Biochemist: The target is a porin domain-containing protein from Burkholderiales. Where does our 92-residue minibinder sit on it?

Target sequence: MKKSHRTWVAVLGAWLGPATAACAQTSLSLYGVIDAGIYKLARGAASIGNIQRSYWGIKGSEDLGNGYAAVFHLQSRFEIDTGRLEASGGEPLFYGESTVGVKGPFGQLRLGRAMTPMWALDWQFDPWHNFDRVASIAWQIYHPSYRTDPYRNGPVGDYNRANNGVFYDSPAVAGWSVHLSANGEGSKVPDANGTIENRRGLAAGLNYDRGGTTFLLSAERNSVNDKTYFVGLAYGAGNTRIMASANLTSLTAASQAFLGEPRGRRTSAMLAATHRIGAATLKLGIGRDFQGYGRSGATNYVSAGVSYALSKRTQVYVGLGHGRPANEGSRTNAGLGVNHSF

Starting binder sequence: MTKEEKLNELLNQMDAYDKSQLKNYLMAYLAGDKSALERFAFRMQMEGMSPDLLLDVFDPDDDLEDTKEFVKDFFRSNDYSEFDDLVEELEN

Modelled complex:
Amino acid sequence: MKKSHRTWVAVLGAWLGPATAACAQTSLSLYGVIDAGIYKLARGAASIGNIQRSYWGIKGSEDLGNGYAAVFHLQSRFEIDTGRLEASGGEPLFYGESTVGVKGPFGQLRLGRAMTPMWALDWQFDPWHNFDRVASIAWQIYHPSYRTDPYRNGPVGDYNRANNGVFYDSPAVAGWSVHLSANGEGSKVPDANGTIENRRGLAAGLNYDRGGTTFLLSAERNSVNDKTYFVGLAYGAGNTRIMASANLTSLTAASQAFLGEPRGRRTSAMLAATHRIGAATLKLGIGRDFQGYGRSGATNYVSAGVSYALSKRTQVYVGLGHGRPANEGSRTNAGLGVNHSF
Amino acid sequence: MTKEEKLNELLNQMDAYDKSQLKNYLMAYLAGDKSALERFAFRMQMEGMSPDLLLDVFDPDDDLEDTKEFVKDFFRSNDYSEFDDLVEELEN
Repeated sequence: MKKSHRTWVAVLGAWLGPATAACAQTSLSLYGVIDAGIYKLARGAASIGNIQRSYWGIKGSEDLGNGYAAVFHLQSRFEIDTGRLEASGGEPLFYGESTVGVKGPFGQLRLGRAMTPMWALDWQFDPWHNFDRVASIAWQIYHPSYRTDPYRNGPVGDYNRANNGVFYDSPAVAGWSVHLSANGEGSKVPDANGTIENRRGLAAGLNYDRGGTTFLLSAERNSVNDKTYFVGLAYGAGNTRIMASANLTSLTAASQAFLGEPRGRRTSAMLAATHRIGAATLKLGIGRDFQGYGRSGATNYVSAGVSYALSKRTQVYVGLGHGRPANEGSRTNAGLGVNHSF
Repeated sequence: MTKEEKLNELLNQMDAYDKSQLKNYLMAYLAGDKSALERFAFRMQMEGMSPDLLLDVFDPDDDLEDTKEFVKDFFRSNDYSEFDDLVEELEN
């Protein structure tokens, strides 16, 4: 009995040996970012919850040979203080990304739900990477002025993801890369004029990243013909990085009516810097929304923060954000948080 | 695992697209932009790749010239032709 069992094991090992060496590599990653803090927004109560995003995800890759791989990516965002999906459980389970695709020498092609090029890349020009409830200037000035999915394929409108999409990312060649997306909005509900349209979104980004210089130029049109344009430039040397950006968003009359926005055109600019001292990183930013939201008028923003690395995966941080609208009282936000990645 | 073994393991998880991205961030980092390490780690996390091996190999508190020497020695001893221009830049 032991002899026959060993013989079967040896036979299986002999057949699997060369196949294992020739088999496509399959990888599966479980990952996440856990963020929690104590914060007070000017108009809100002191709260415990996310200051930055909390999320987890699964990403898989299967080697198809000849430099090609099949890939998938599922990412779920959640509220740390309740354990619910974002918007008190109202957002889809895989809000962050839900794609299947192929990588190869040509770059990457994905199908499903993902960020469009601008939103996938503009984090490079905000010390707070596009979201910090207290301090991110990008989050305050242009992030909510344009929606990638204005008909809300889910229960809440999207600012940075497209559904029913195709997403292409080129390899970087001499620092340059091209990023494209197209998506279909399947709304069959008539608009304010009684018109039913099958509409498509299109987006493109041109990115450069080499030698400490970063540049992004992007243009996007959503399914209702709203448009957004972004330019960003950053330079890093030593422990210091300086970032500047500008955005222009153009809303159609239908989107203005649907959103309750009185203006069809929004412009904004931001200038920011980071400076590292040991385990600490100082962050400063200023920005201007030249029109403001609703009736608030032109608004100036200033933000400051410090993060301190307890390890390569864990940091603590503090932040302040201050906004001064022309037609409303000033707003000051403050917070203290912990961020852990795995 | 040694730093060399960790960097080999990291690179063996990467296809040509991933390696082109890593090379660009390494070129910025070794040219003196220390924020490039944090930015690439964040990009890896956004794309669902663990930055653990990256952060085990590269420490922004290490002497930059020692890090350049490690990178030169690594790519001289390991065949990754995608990084030839990085090595050439470091040798000049």

Structural biologist: It lies across strands, loops and a helical patch, mainly using its second and third helices. The site mixes charged side chains, glycine-rich loops and a tryptophan. All structures and binding effects here are computed, not measured.

Biochemist: We judge each step against the baseline, the best design so far. Does the swap Met27Tyr favour or disfavour binding?

Structural biologist: It favours predicted binding and enters the baseline. On binder helix 2, methionine only grazes target Arg210, whereas tyrosine rests against it, plausibly because an aromatic face suits arginine's flat, charged tip. Binder Gln45 also gains contact with target Ser341.

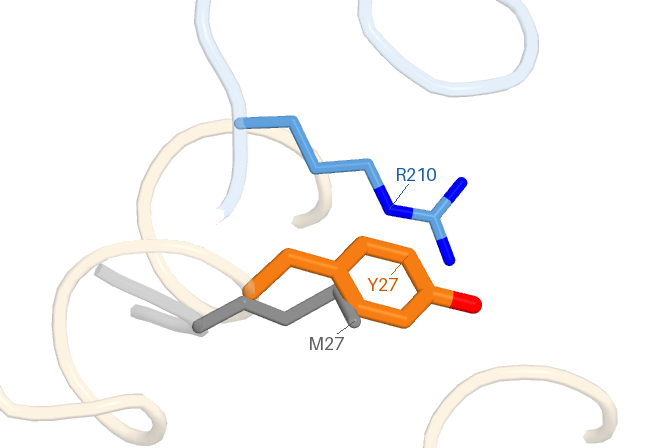
Met27Tyr beside target Arg210, with the old side chain gray, the new one orange and target residues blue. Each close-up shows one of several predicted models, with close polar atoms joined by dashes; the description keeps to bonds found in a majority of the models.

Biochemist: Does Arg39Asp leave binding intact?

Structural biologist: No, predicted binding is badly impaired, so arginine stays. From helix 3 it contacts target Trp123 and Arg241 and forms a salt bridge with target Asp209. The variant cannot be placed reliably. Aspartate probably turns that bridge into repulsion.

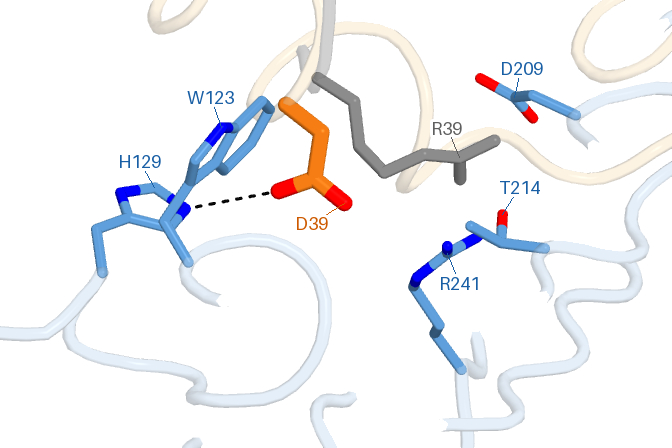
Arg39Asp among target Trp123, Asp209 and Arg241.

Biochemist: Quick check on Asp61Gln: gain, loss, or wash?

Structural biologist: A large predicted loss, so it is dropped. This loop aspartate pairs with target Arg276, while neutral glutamine finds no lasting partner. Binder Ser35 also loses target Arg241. A new bridge from binder Glu38 to target Arg276 apparently cannot compensate.

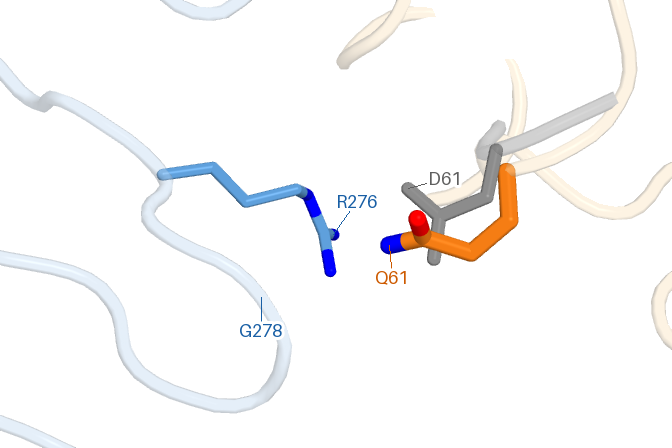
Asp61Gln near target Arg276 and Gly278.

Biochemist: What consequence does Ser20Thr have?

Structural biologist: Modelled binding becomes much weaker, and we keep serine. It sits on helix 2 against target Pro171. With threonine the binding mode is uncertain; its extra methyl may crowd a close fit.

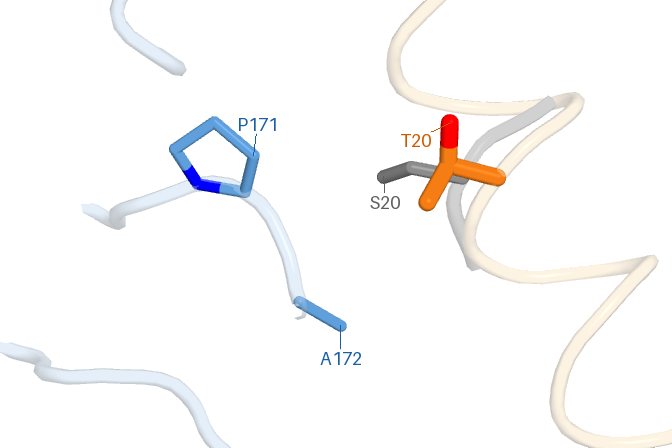
Ser20Thr beside target Pro171 and Ala172.

Biochemist: Does binding survive Asp33Met intact?

Structural biologist: No, it is predicted to weaken sharply, so the baseline stands. The binder's loop aspartate nestles against target Gly212 and Gly236. Methionine gives no dependable arrangement, perhaps because this spot needs a short, charged group.

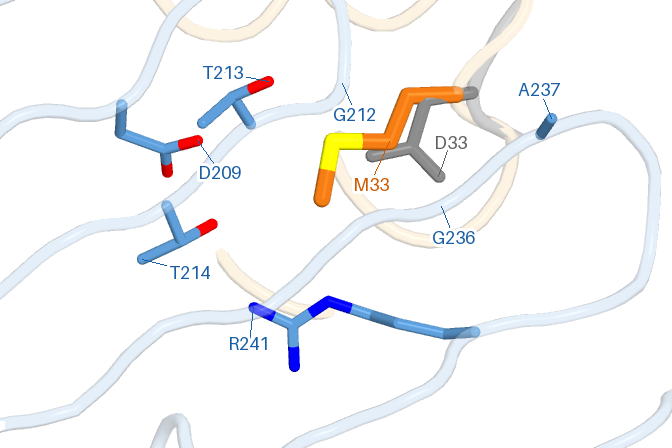
Asp33Met overlaid on the baseline pose, near target Gly212, Gly236 and Arg241.

Biochemist: Does Tyr27Arg + Gln45Ile help or hinder binding?

Structural biologist: It greatly hinders predicted binding, and neither swap stays. Binder Tyr27 leans on target Arg210. Binder Gln45, on helix 3, hydrogen-bonds to the target's Gly32 backbone and touches its Val33 and Ser341. The variant's placement is unclear. Arginine could repel arginine, and isoleucine's side chain cannot hydrogen-bond, but their effects are not separable.

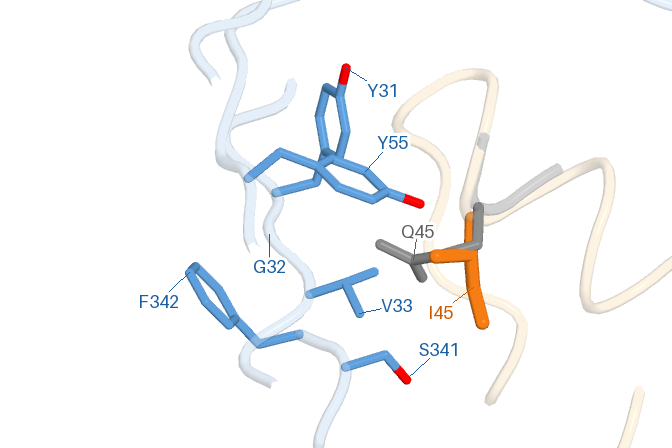
Gln45Ile among target Gly32, Val33 and Ser341.

Biochemist: Does Asn24Ser leave binding intact?

Structural biologist: Yes, and predicted binding improves, so it joins the baseline. On helix 2, serine keeps asparagine's hydrogen bond to the target's Asp209 backbone but gives up packing against that residue and target Ala172. Binder Ser20 now packs against that alanine, suggesting that the smaller side chain lets the helix settle better.

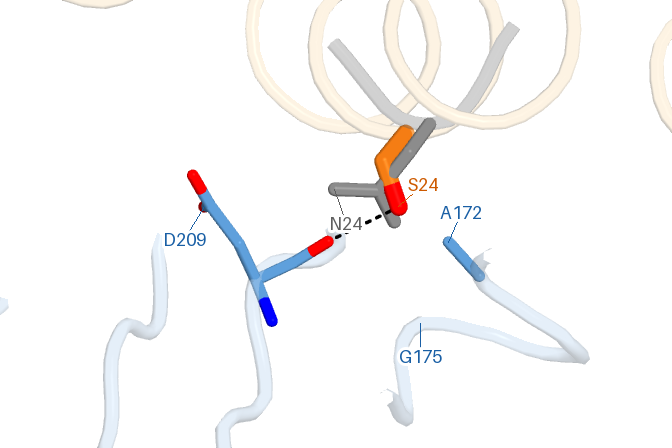
Asn24Ser with target Ala172, Gly175 and Asp209.

Biochemist: Ser20Gln + Glu89Asp: gain, loss, or wash?

Structural biologist: A predicted loss, so both are discarded. Binder Ser20 fits against target Pro171 and Ala172, hydrogen-bonding to the latter's backbone; glutamine merely brushes the alanine. On helix 6, the shorter aspartate loses glutamate's salt bridge to target Arg210. Either change could be responsible.

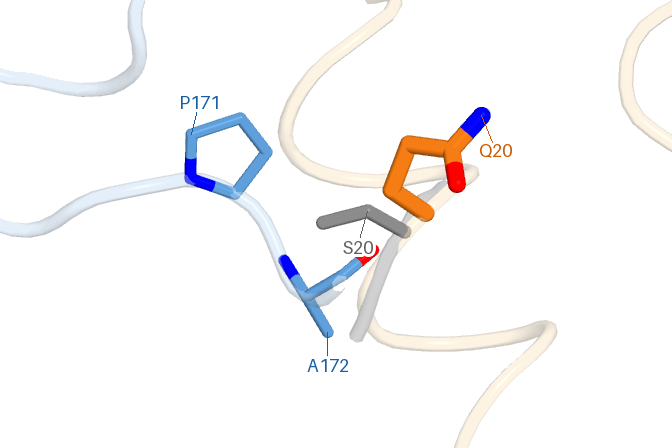
Ser20Gln beside target Pro171 and Ala172.

Biochemist: What does Tyr17Thr + Asp33His do to binding?

Structural biologist: It becomes far weaker in the prediction, and the baseline holds. Binder Tyr17, on helix 2, covers a broad target patch including Lys103, Gln108, Asp169 and Pro171, while binder Asp33 meets the target glycines. No convincing complex emerges. Threonine may be too small, histidine ill-suited, or both.

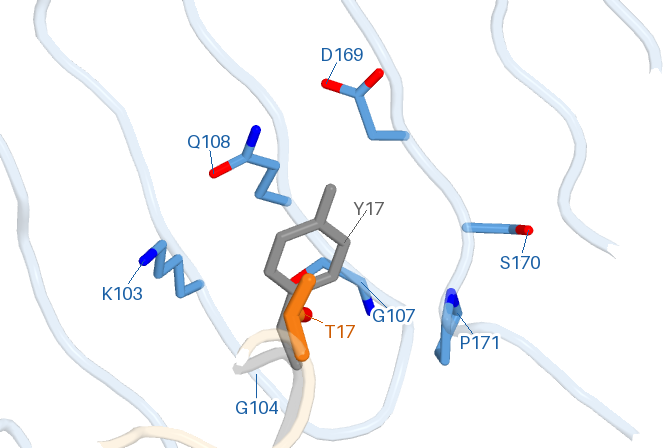
Tyr17Thr overlaid on the baseline pose, with target Lys103, Gln108, Asp169 and Pro171.

Biochemist: Does binding survive Lys34Asn + Glu38Gly?

Structural biologist: No, computed binding falls steeply, so neither helix 3 swap is kept. Asparagine preserves lysine's backbone hydrogen bond and packing with target Gly238, adding a bond to target Asn239. Glycine loses glutamate's faint contact with target His129, and binder Ser35 leaves target Arg241. These contacts hardly explain such a drop; glycine might destabilise the helix.

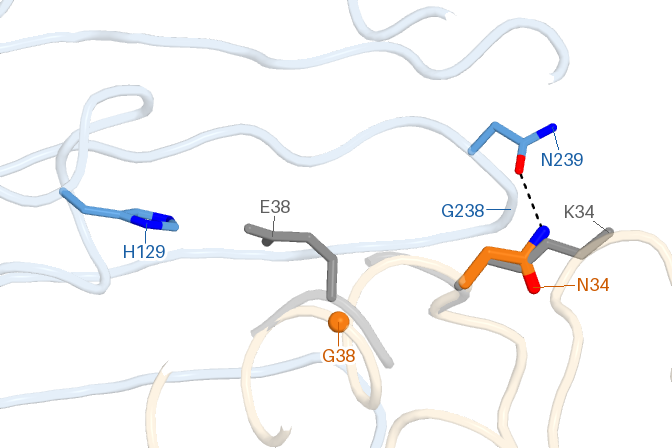
Lys34Asn + Glu38Gly with target His129, Gly238 and Asn239.

Biochemist: Is Phe42Asn favourable or unfavourable?

Structural biologist: Strongly unfavourable for predicted binding, so phenylalanine remains. Both residues reach target Trp123 and His129 from helix 3, so the partners alone don't explain it. Presumably a small amide cannot replace the ring's broad hydrophobic surface.

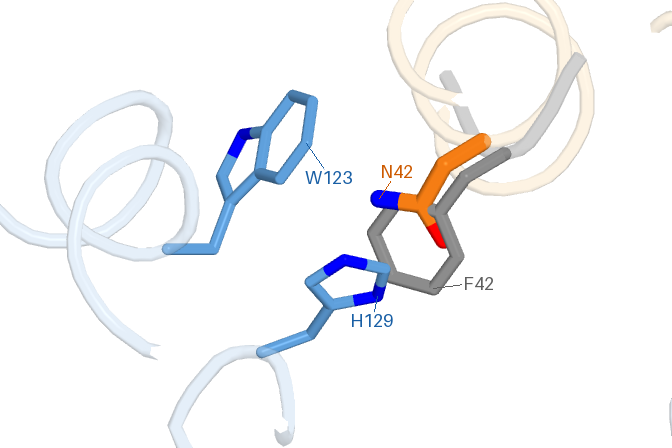
Phe42Asn against target Trp123 and His129.

Biochemist: Does Ala28Leu + Glu38Lys leave binding intact?

Structural biologist: No, modelled binding suffers severely, and both are dropped. Binder Ala28, on helix 2, skims target Asp209, Gly211 and Gly212, and binder Glu38 hardly reaches target His129. The variant has no trustworthy position. Leucine's bulk or lysine's reversed charge could be the cause.

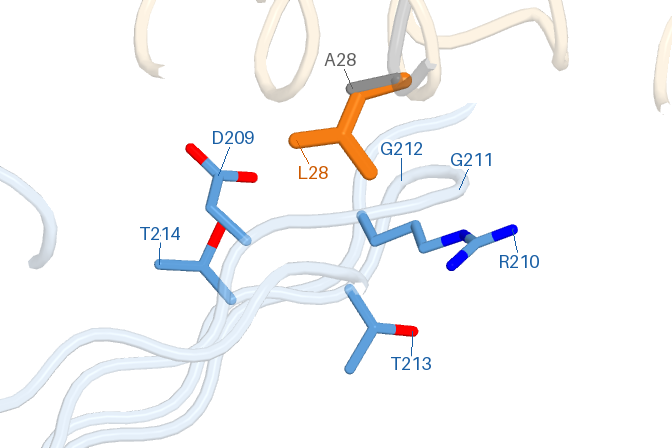
Ala28Leu overlaid on the baseline pose, beside target Asp209, Gly211 and Gly212.

Biochemist: Is Ala16Thr + Asp33Asn a gain, loss, or wash?

Structural biologist: A large predicted loss, leaving the baseline unchanged. Binder Ala16, on helix 2, lightly touches target Gly104 and Pro105, and binder Asp33 adjoins target Gly212 and Gly236. The new contacts are uncertain. Asparagine keeps aspartate's size without its charge, hinting that charge matters, though threonine could also be at fault.

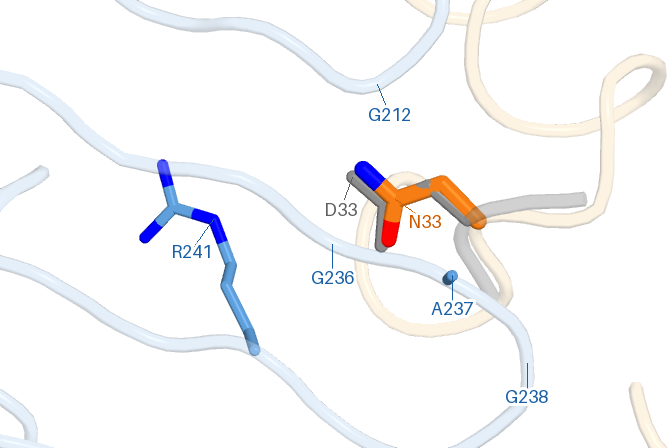
Asp33Asn near target Gly212, Gly236 and Arg241.

Biochemist: What consequence does Tyr17Gln have?

Structural biologist: Expected binding becomes much weaker, so tyrosine stays. Glutamine only skims the patch that the ring covers and loses target Pro171 altogether. Binder Ser20 also loses its packing against target Pro171 and Ala172, so the ring seems to anchor this stretch of helix.

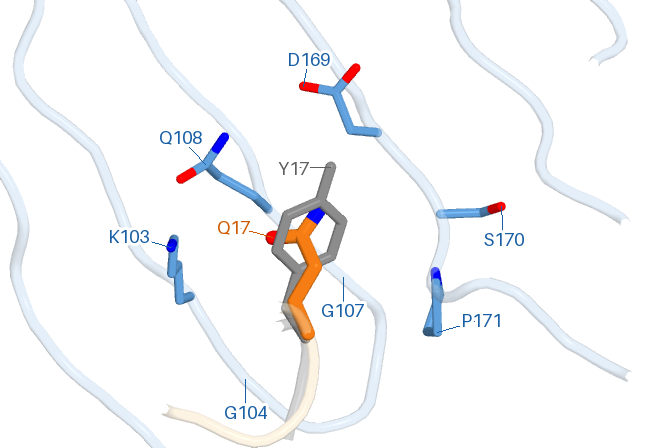
Tyr17Gln among target Lys103, Gln108, Asp169 and Pro171.

Biochemist: Does binding come through Asp33Leu intact?

Structural biologist: No, predicted binding drops heavily, and we retain aspartate. Its fit against target Gly212 and Gly236 gives way to an unresolved binding mode. As with methionine, a larger, nonpolar group appears unsuitable here.

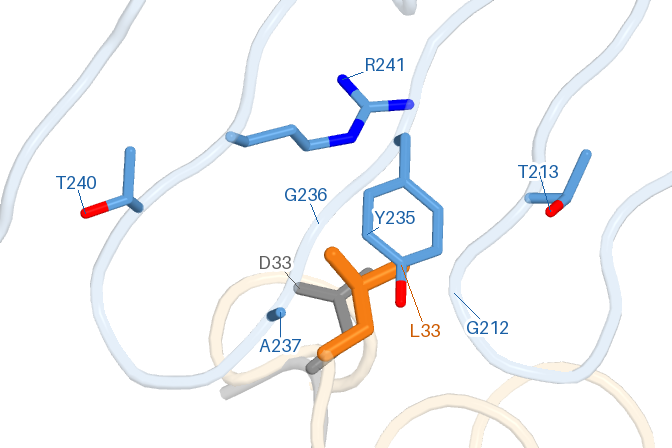
Asp33Leu overlaid on the baseline pose, near target Gly212, Gly236 and Arg241.

Biochemist: Does Asp18Glu + Ala28Ser favour or disfavour binding?

Structural biologist: It favours predicted binding, and both helix 2 swaps enter the baseline. Glutamate maintains aspartate's salt bridge with target Lys103. Where alanine scarcely makes contact, serine hydrogen-bonds to target Asp209 and the backbones of target Gly211 and Gly212. Binder Asp52 also gains contact with target Lys312. A small hydroxyl plausibly suits that exposed backbone, but neither swap can take sole credit.

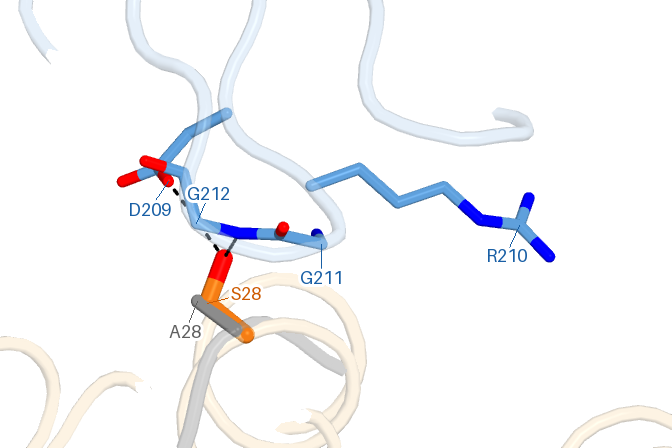
Ala28Ser beside target Asp209, Gly211 and Gly212.

Biochemist: Does Ser28His leave binding intact?

Structural biologist: No, predicted binding is far poorer, so serine stays. Histidine keeps hydrogen bonds to target Asp209 and Gly212, trading target Gly211 for the backbones of target Arg210 and Thr213. However, binder Arg39 loses its bridge to target Asp209, and binder Asp52 leaves target Lys312. The bulky ring may gain local contacts at the expense of the wider fit.

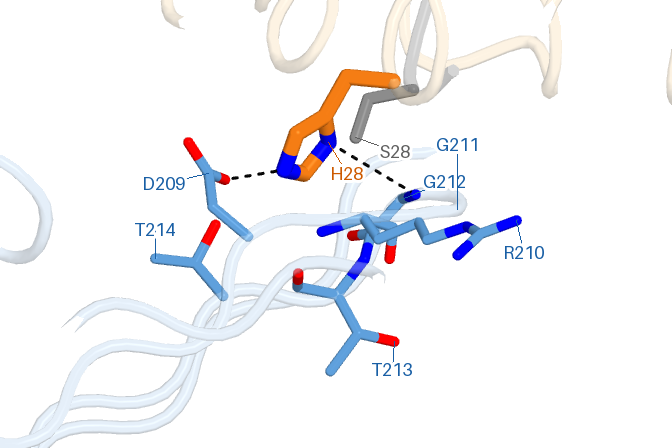
Ser28His among target Asp209, Arg210, Gly212 and Thr213.

Biochemist: Which design is best overall?

Structural biologist: The one carrying Asp18Glu + Asn24Ser + Met27Tyr + Ala28Ser. It is predicted to bind far better than the start, with a confidently modelled interface.

Its sequence: MTKEEKLNELLNQMDAYEKSQLKSYLYSYLAGDKSALERFAFRMQMEGMSPDLLLDVFDPDDDLEDTKEFVKDFFRSNDYSEFDDLVEELEN

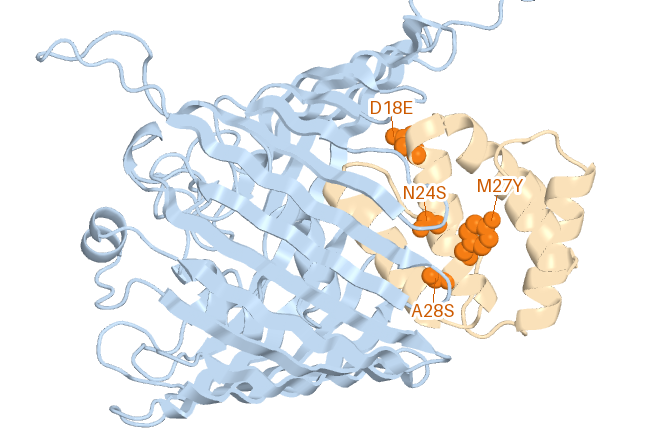
The final complex, with the target pale blue, the binder pale orange and side chains that differ from the start as orange spheres.

Biochemist: What does this target want from a binder?

Structural biologist: The predictions favour aromatic rings at binder positions 17, 27 and 42, facing the target's Pro171 patch, Arg210 and Trp123 respectively. They favour small serines at binder positions 20, 24 and 28, where helix 2 hydrogen-bonds to target backbone. They also favour keeping binder Arg39 and Asp61 opposite target Asp209 and Arg276, and binder Asp33 against the target glycines.

On that evidence, avoid bulk at binder positions 20 and 28, nonpolar replacements at 33, amides at 17 or 42, and breaking those salt bridges. Extra local hydrogen bonds are not enough by themselves; the surrounding interface appears to need preserving too.